A tyrosine on a long helix is the landmark of this site on a DUF1845 domain-containing protein from Gammaproteobacteria. Its ring lies in a sparse strip of nonpolar side chains bordered by arginines and lysines, and the binder is a helical miniprotein of 78 residues. All structures and binding effects described here are computed predictions, with no experimental measurement behind them.

Target sequence: MAEVEARKKRKSREGDKRPISRPTFHQKLEINSLQAQRVMDRNFDRVAKALFSTDVILRIIGDRDEVNEVEEIIRNQIEKASDDIMESSNQLKKLMKDNGIEDIPGYSAPTSYSIEITSPQIAQYAHLIRSLDNLMILVDTLWLNSVLTGKQRSDATYQWQQRLLNLASKIIGMERRARNSARNKGKEKEVEREAPKQDEQEDDTENES

Starting binder: RKFSKKLIKKFDKAFKKATKSDDPSDRAMDELLDALDDLQEEVLDDDDDDDEDEEELEEELEKYMKMFKKVLKKRRKS

This is the structural model for those sequences.
């Protein structure tokens, strides 16, 4: 318990160099399906960074019409994918019911991801990936019960992986669009300070942020 | 900026394999998707300052995504 020591701090950093205090939820997300794990492994961090950066950039620009337009485009992109996943899930649940299937499988290698929710759109995206995982579980359930063939299962996994690839690319494109707008408005230095293109890791130790 | 020749060759090789039949195997589809993923990762992880080149990469990626969708569509009809 001698650890009380430590935390003195930050007097030399008062004023213009202090880190901005930002709210963050820390969550763990357990993902079972290989396909949703692939989205987490390859896309999540970059997309989450893009969503956060876009939110910061839009606040710096401050043009209400442009903020509303970009936020609406992003929200609709994620919502459309989420709605389509839910529609597919409902169809597969009906097929399970029609075939008397009530149980879903366990998975041999679930993965737990620690994520940071630093904007509402990141929470929305995390929920989408959770929904994709649930959809893939339903596909696997129907395949294990011989309702779907192996080819039908694989086709579903290719369709949804491609859909999520496309979504990630569109979100990154919106970040680039927001950065270009900020540059055209003379805000490039503010944006680089608050939402740098390359990650600037904090110099502080990761004790409790 | 353009995709590296290595990435383009990987996709083209996988695409040629996947289009030898209207019903390519899961392995052929997996290889094509992996090549598509690698092209996308170049677009996602680009730290380059030049936004004009990034826009060209995004447009080119859409072309490869369309090619993948066509292969999958033919396979589903088989």
């Amino acid at each position: 318990m001698a650890e009380v020591e430590a935390r003195k701090k930050r007097k030399s950093r008062e004023g213009d160099k202090r880190p901005i205090s930002r709210p963050t939820f820390h969550q763990k997300l357990e993902i079972n399906s290989l396909q949703a794990q692939r989205v987490m492994d390859r896309n999540f961090d970059r997309v989450a960074k893009a969503l956060f950066s876009t939110d910061v950039i839009l606040r710096i620009i401050g043009d209400r019409d442009e903020v509303n337009e970009v936020e609406e485009i992003i929200r609709n992109q994620i919502e459309k994918a989420s709605d389509d996943i839910m529609e597919s899930s409902n169809q597969l649940k009906k097929l399970m019911k029609d075939n008397g299937i009530e149980d879903i499988p366990g998975y041999s290698a679930p993965t737990s991801y620690s994520i940071e929710i630093t904007s509402p759109q990141i929470a929305q995206y995390a929920h989408l990936i959770r929904s994709l995982d649930n959809l893939m579980i339903l596909v696997d359930t129907l395949w294990l019960n011989s309702v779907l063939t192996g080819k039908q299962r694989s086709d579903a996994t290719y369709q949804w992986q491609q859909r999520l690839l496309n979504l990630a690319s569109k979100i990154i494109g919106m970040e680039r669009r927001a950065r270009n707008s900020a540059r055209n408005k003379g805000k490039e230095k503010e944006v680089e300070r608050e939402a740098p293109k390359q990650d600037e890791q904090e110099d502080d130790t990761e004790n409790e942020s | 900026r353009k995709f590296s020749k290595k990435l383009i060759k990987k996709f083209d090789k996988a695409f040629k394999k996947a289009t030898k039949s209207d019903d390519p195997s899961d392995r052929a589809m997996d290889e094509l998707l992996d090549a598509l993923d690698d092209l996308q990762e170049e677009v996602l992880d680009d730290d380059d300052d030049d936004d004009e080149d990034e826009e060209e990469l995004e447009e080119e990626l859409e072309k490869y995504m369309k090619m993948f969708k066509k292969v999958l569509k033919k396979r589903r009809k088989s």

The binder lays its second and third helices along the target's Y158, L165 and I172, while its acidic residues meet the target's R38, R42, K151, R176 and R183. Changes always refer to the binder, and each variant is built on the incumbent, the best design so far.

## Variant 1: L44S/F68H

In the starting design, L44 rests on the target's I172 and makes a backbone hydrogen bond with its R46, while F68 lies against its Y158 and Q162. The variant is predicted to be far worse than this incumbent.

The pose shifts, with S44 hydrogen-bonding to the backbone of the target's S169 and H68 to its Y158. These bonds probably cannot repay the loss of nonpolar bulk, and the starting design stays.

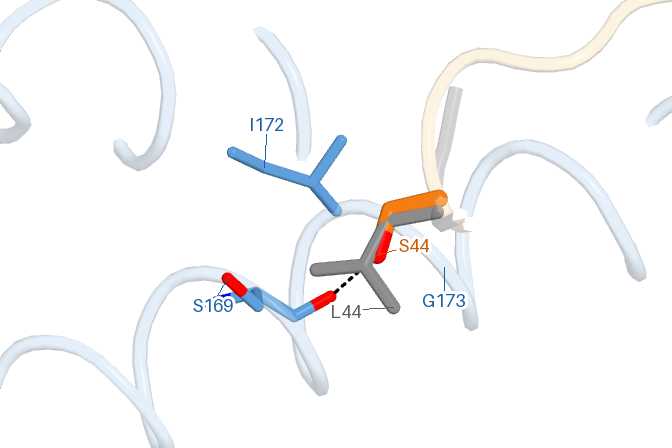
L44S near the target's S169, I172 and G173, with the old binder laid onto the new pose, the old side chain gray, the new one orange and target residues blue. The close-ups each come from a single predicted structure, whose polar contacts are dashed; only those that persist from model to model count as bonds in the text.

## Variant 2: L36F/E41I/R75H

L36 touches the target's L165, E41 pairs with its R42, and R75 contacts its K151 and pairs with its D155. With these changes, predicted binding is far down on the incumbent.

The model finds no reliable placement for the binder, so new contacts cannot be read. Removing charged partners at separate places is a plausible cause.

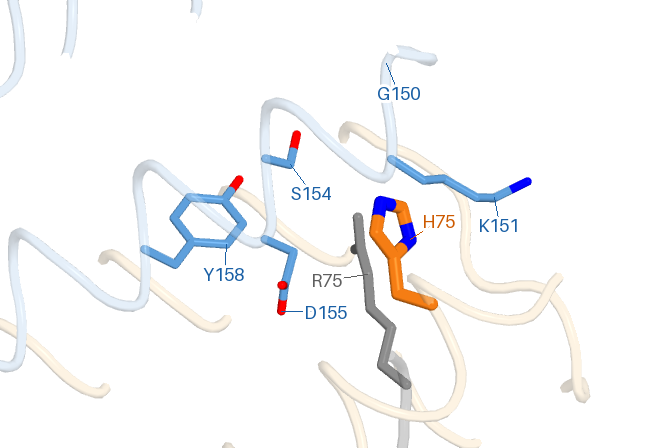
R75H near the target's K151, S154, D155 and Y158.

## Variant 3: D48T/E54F/R76M

D48 only grazes the target's K197, E54 grazes its R176 and K197, and R76 leans on its D155. Carrying these changes, the binder is improved in predicted binding and becomes the incumbent.

T48 makes a backbone hydrogen bond to the target's R176, F54 lies against that arginine, and M76 covers the target's D155 and Q159. The binder's D46 also gains a salt bridge to R176. An arginine offers a hydrocarbon stem and a flat face that can suit an aromatic ring, though the credit here is shared.

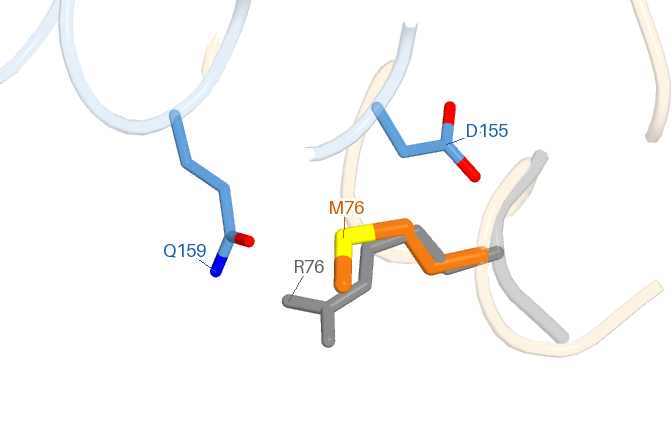
R76M beside the target's D155 and Q159.

## Variant 4: L33N/L44M

L33 sits against the target's Q161, and L44 against its A168 and I172. The complex is predicted to form less readily than the incumbent's.

N33 hydrogen-bonds to Q161, and M44 lies between the target's R46 and I172. Methionine preserves nonpolar contact, so the likelier cost is a polar amide in place of leucine at position 33.

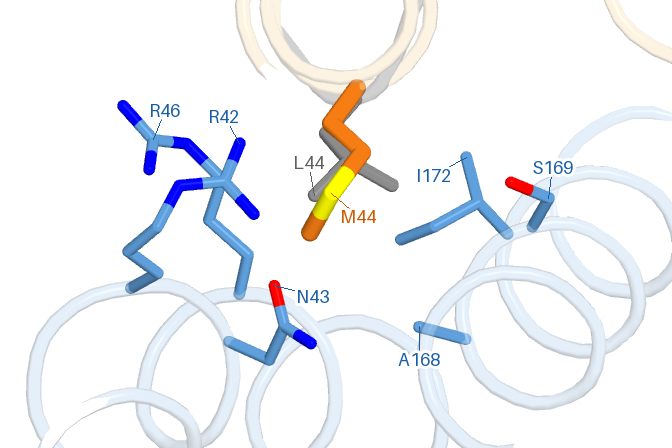
L44M among the target's R42, R46, A168 and I172.

## Variant 5: D30N/L33N/D51N

D30 hydrogen-bonds to and rests on the target's Y158, and L33 meets its Q161. D51 hydrogen-bonds to the target's N180 and pairs with its R183. Against the incumbent, the prediction is worse.

N30 and N33 hydrogen-bond to Y158 and Q161 respectively, but N51 merely touches N180, and the salt bridge is gone. Neutralizing acids that face a basic surface may hurt, and L33N again accompanies a decline.

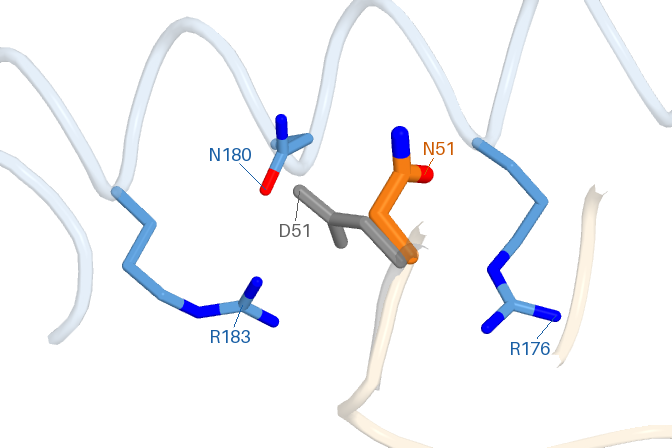
D51N near the target's R176, N180 and R183.

## Variant 6: D38E/F68L

The binder's D38 forms a salt bridge with the target's R42, and F68 contacts the target's Q162. Modelled binding is down relative to the incumbent.

E38 finds no lasting partner, while L68 still reaches Q162. The longer acid keeps its charge but loses its pairing, which suggests that reach matters, although the smaller side chain at 68 may also contribute.

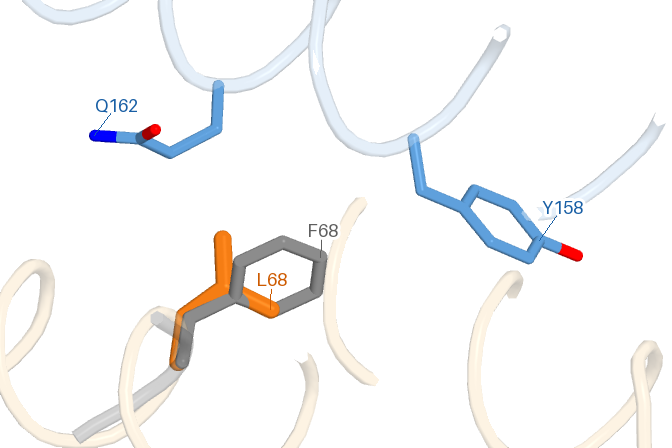
F68L beside the target's Y158 and Q162.

## Variant 7: D45P/R75V

D45 brushes the target's R46. R75 pairs with the target's D155 and lies along its K151, despite their like charges. Carrying both changes, the binder is greatly impaired in predicted binding.

V75 retains only a backbone hydrogen bond to K151, and P45 grazes the target's R176, which loses its bonds to the binder's D46 and T48. Valine cannot replace the salt bridge, and proline may distort the end of the second helix.

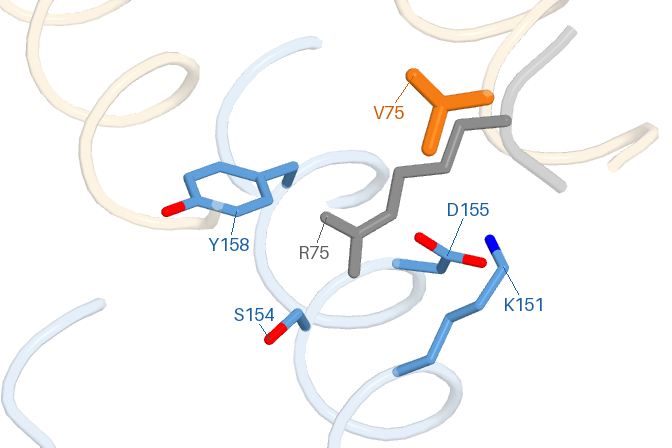
R75V near the target's K151, S154, D155 and Y158.

## Variant 8: D30I/L44V

D30 hydrogen-bonds to the target's Y158, and L44 covers its A168 and I172. The complex is expected to form far less readily than the incumbent's.

I30 hardly reaches the tyrosine, V44 touches the target's R46 and I172, and the binder's D23 loses its salt bridge to the target's K151. Besides the lost polar contacts, both newcomers branch close to the backbone, which tends to suit helices poorly.

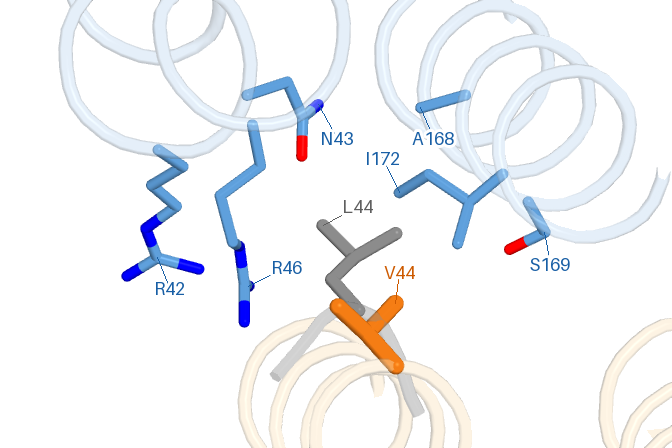
L44V among the target's R42, R46, A168 and I172.

## Variant 9: D49E/F68Y/L72Y

D49 pairs with the target's K197, F68 touches its Q162, and L72 nestles among its D155, Y158 and Q159. The computed result is far worse than the incumbent.

E49 gives up the lysine, makes a backbone hydrogen bond to the target's R183 and approaches its like-charged E188. Both tyrosines keep the old neighbours, and Y72 adds a hydrogen bond to the D155 backbone, but the binder's M76 loses its contacts. Crowding and charge repulsion are both plausible costs.

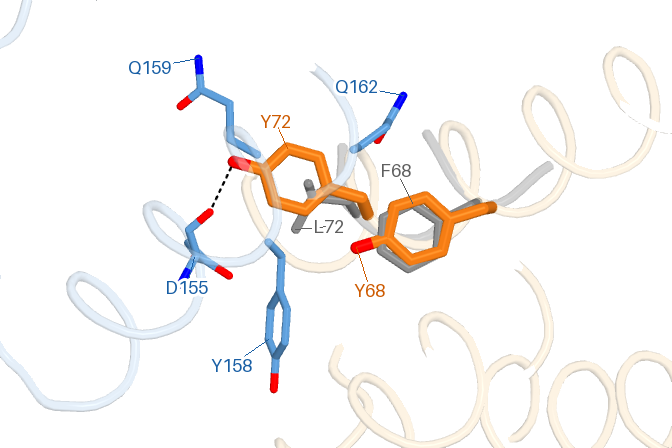
L72Y and F68Y beside the target's D155, Y158, Q159 and Q162.

## Variant 10: M29Y/D37Y/M65N

M29 rests on the target's Y158, and M65 on its L165 and N166. D37 pairs with the target's R38 and touches its R42 and L165. Predicted binding is down against the incumbent.

Y29 stays on Y158, and Y37 spreads over R38, R42 and L165 without the salt bridge. N65 only skims the surface, so uncovering the target's leucine may be the main penalty.

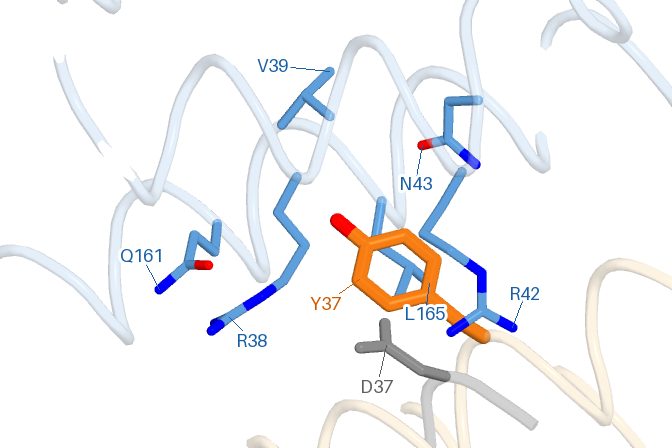
D37Y near the target's R38, V39, R42 and L165.

## Variant 11: D51W/R75Y

D51 forms a salt bridge with the target's R183, and R75 with its D155. Carrying this pair of changes, the binder is impaired in modelled binding.

W51 lies on the target's R176, R177 and N180, and Y75 on its K151, S154, D155 and Y158. The rings cover more surface, but apparently too little is gained to offset the lost charge pairs.

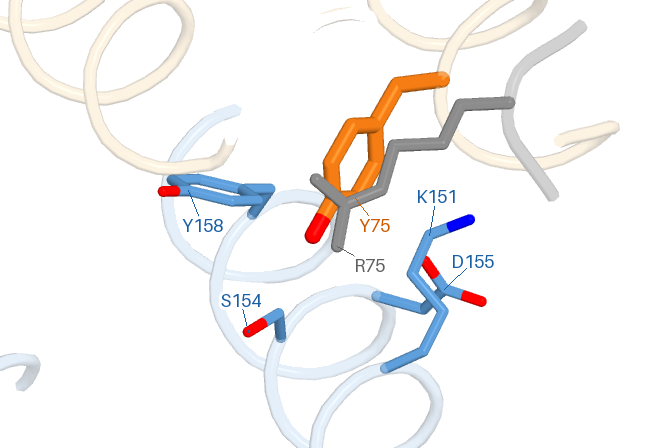
R75Y against the target's K151, S154, D155 and Y158.

## Variant 12: L33V/Q40L/R75P

L33 meets the target's Q161, and R75 pairs with its D155. Q40 hydrogen-bonds to the target's S169 and the backbone of its L165. The complex is predicted to form far less readily.

V33 now touches the target's R38 and Y158, L40 rests on its S169 and I172, and P75 scarcely reaches D155. Leucine cannot make the glutamine's hydrogen bonds, and proline probably disrupts the end of the third helix.

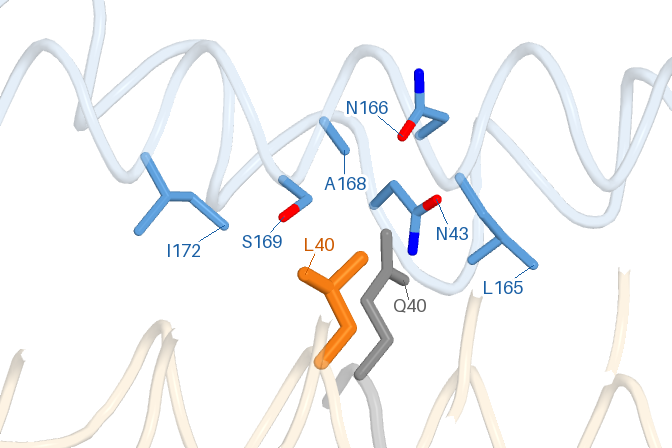
Q40L near the target's L165, A168, S169 and I172.

## Variant 13: D37W/L44M

D37 pairs with the target's R38 and touches its R42 and L165, while L44 lies on its A168 and I172. The prediction is better than the incumbent, and this variant takes its place.

W37 spans the target's R38, V39, R42 and L165, and M44 lies against its R46 and I172. The binder's D34 switches its salt bridge from R38 to R42. The broad indole may bury enough surface to outweigh the lost acid, though neither change is tested alone. L44M's earlier decline alongside L33N shows how a companion can decide a change's fate.

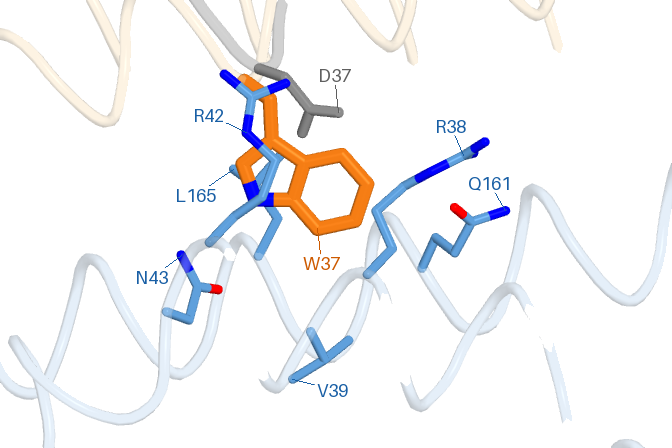
D37W against the target's R38, V39, R42 and L165.

## Variant 14: D30P/E58L/S78P

D30 hydrogen-bonds to the target's Y158, E58 grazes its G173, and S78 makes a backbone hydrogen bond with its K151. Computed binding is down from the new incumbent.

P30 touches the tyrosine without bonding to it, L58 remains peripheral, and P78 has no stable contact. The binder's D23 and D26 also lose polar contacts, consistent with proline disturbing the start of the second helix.

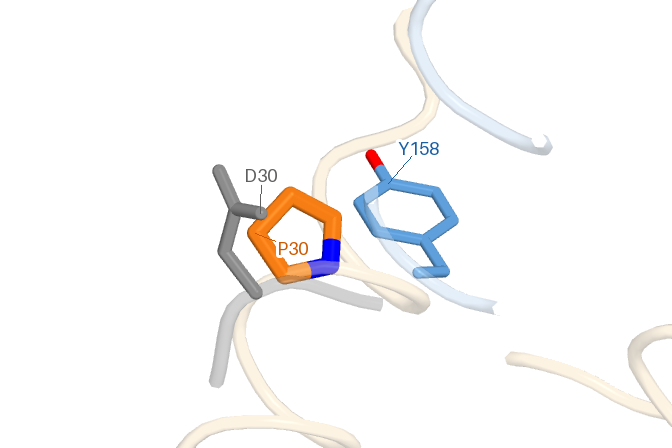
D30P beside the target's Y158.

## Variant 15: F54E/R75Y

F54 lies on the target's R176, and R75 pairs with its D155. Carrying these changes, the binder is predicted to bind less well than the incumbent.

E54 still touches R176 and gains a salt bridge to the target's K197. Y75 again trades a charge pair for broad contact, and the binder's D23 again parts from the target's K151. The repetition casts suspicion on R75Y, though losing the ring at 54 may matter too.

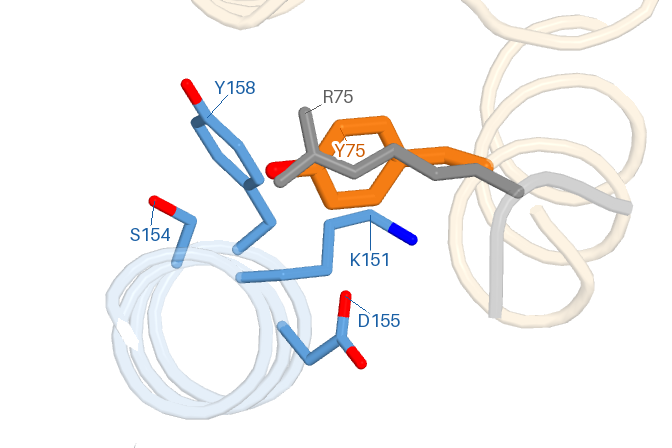
R75Y among the target's K151, S154, D155 and Y158.

## Variant 16: M29E/D30K/S78H

M29 and D30 both rest on the target's Y158, with D30 also hydrogen-bonding to it, and the S78 backbone bonds to the target's K151. The modelled complex forms less readily than the incumbent's.

E29 and K30 still touch the tyrosine, but the hydrogen bond is lost and H78 makes no lasting contact. A charged group probably covers the ring less well than methionine, and lysine adds positive charge near a basic surface.

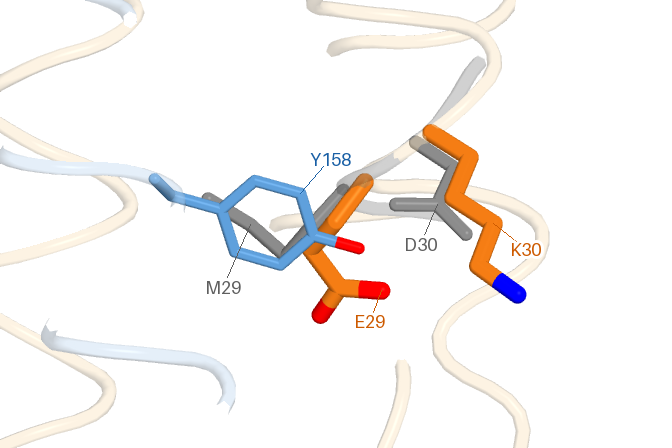
D30K and M29E beside the target's Y158.

## Variant 17: D34E/F54W/E62N

D34 pairs with the target's R42, F54 lies on its R176, and E62 brushes its N166. The prediction is about equivalent, and the incumbent stays.

E34 only grazes R42, N62 has no steady partner, and W54 covers the target's G173 as well as R176. The larger ring may offset the lost salt bridge, or both effects may be small.

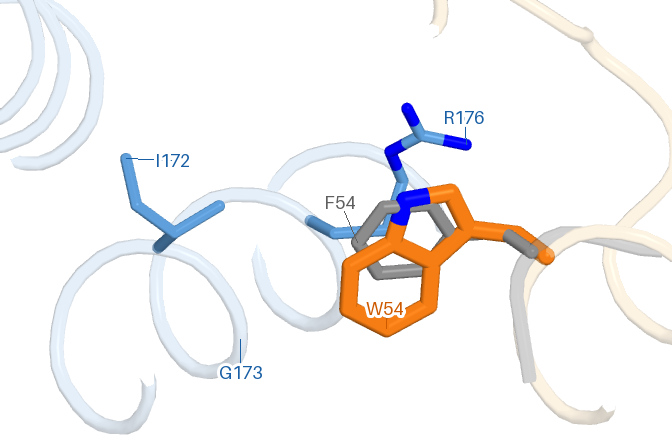
F54W near the target's I172, G173 and R176.

## Variant 18: V43F/D51E

The binder's V43 has no regular contact with the target, while D51 hydrogen-bonds to the target's N180 and pairs with its R183. Predicted binding is essentially flat, so the incumbent is kept.

F43 reaches the target's S169 and I172, but the binder's Q40 loses its hydrogen bond to that serine, and E51 merely touches N180. New nonpolar contact may balance the lost polar bonds.

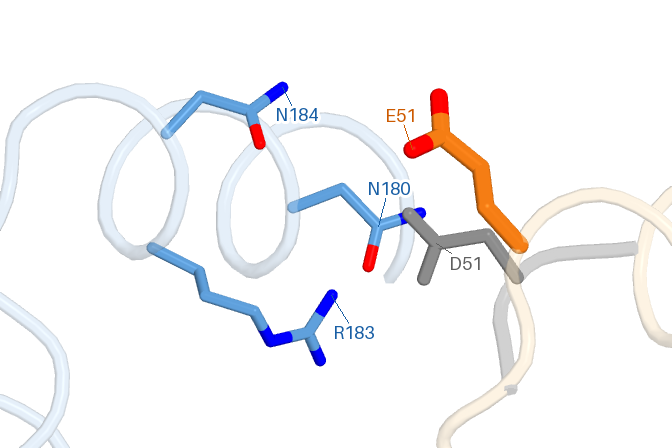
D51E near the target's N180, R183 and N184.

## What the target wants

The best design is variant 13, which carries D37W/L44M/D48T/E54F/R76M. It is predicted to bind far better than the start, with a confidently modelled interface.

Final binder: RKFSKKLIKKFDKAFKKATKSDDPSDRAMDELLDALWDLQEEVMDDDTDDDEDFEELEEELEKYMKMFKKVLKKRMKS

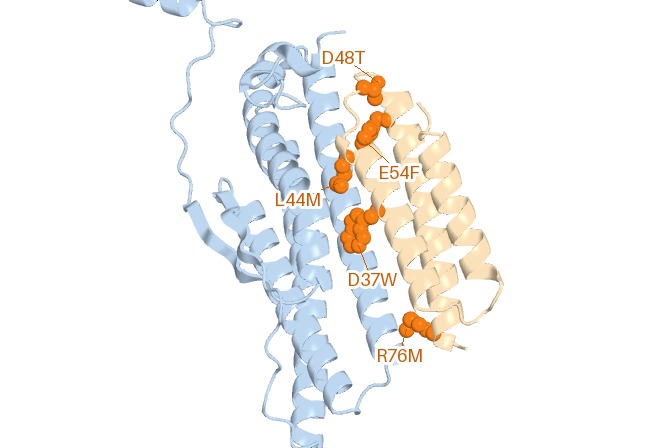
The whole final complex, with the target pale blue, the binder pale orange and the side chains that differ from the start as orange spheres.

The predictions favor a nonpolar core supported by well-placed charges, although changes always come in groups and preferences at single positions are inferred. On the binder, tryptophan suits position 37, over the target's V39, L165 and neighbouring arginines. Methionine or leucine suits 44, against the target's I172, and an aromatic ring suits 54, against its R176. The binder's M29, L33, L36, M65, F68, L72 and M76 complete the cover along the target's long helix.

Among polar contacts, the predictions favor keeping the binder's D30 on the target's Y158, Q40 on its S169 and the backbone of its L165, and R75 on its D155. Every variant that replaces one of these fares worse. The binder's acids serve the basic rim, with D23 at K151, D34, D38 and E41 at R42, D46 at R176, D49 at K197 and D51 at R183.

The predictions disfavor prolines in the binding helices, small or polar replacements in the core, and tyrosines at 68 and 72 together. Lengthening an aspartate to glutamate loses its salt bridge wherever it is tried. Extra bulk appears most useful where it buries nonpolar surface and leaves the surrounding charge pairs largely intact.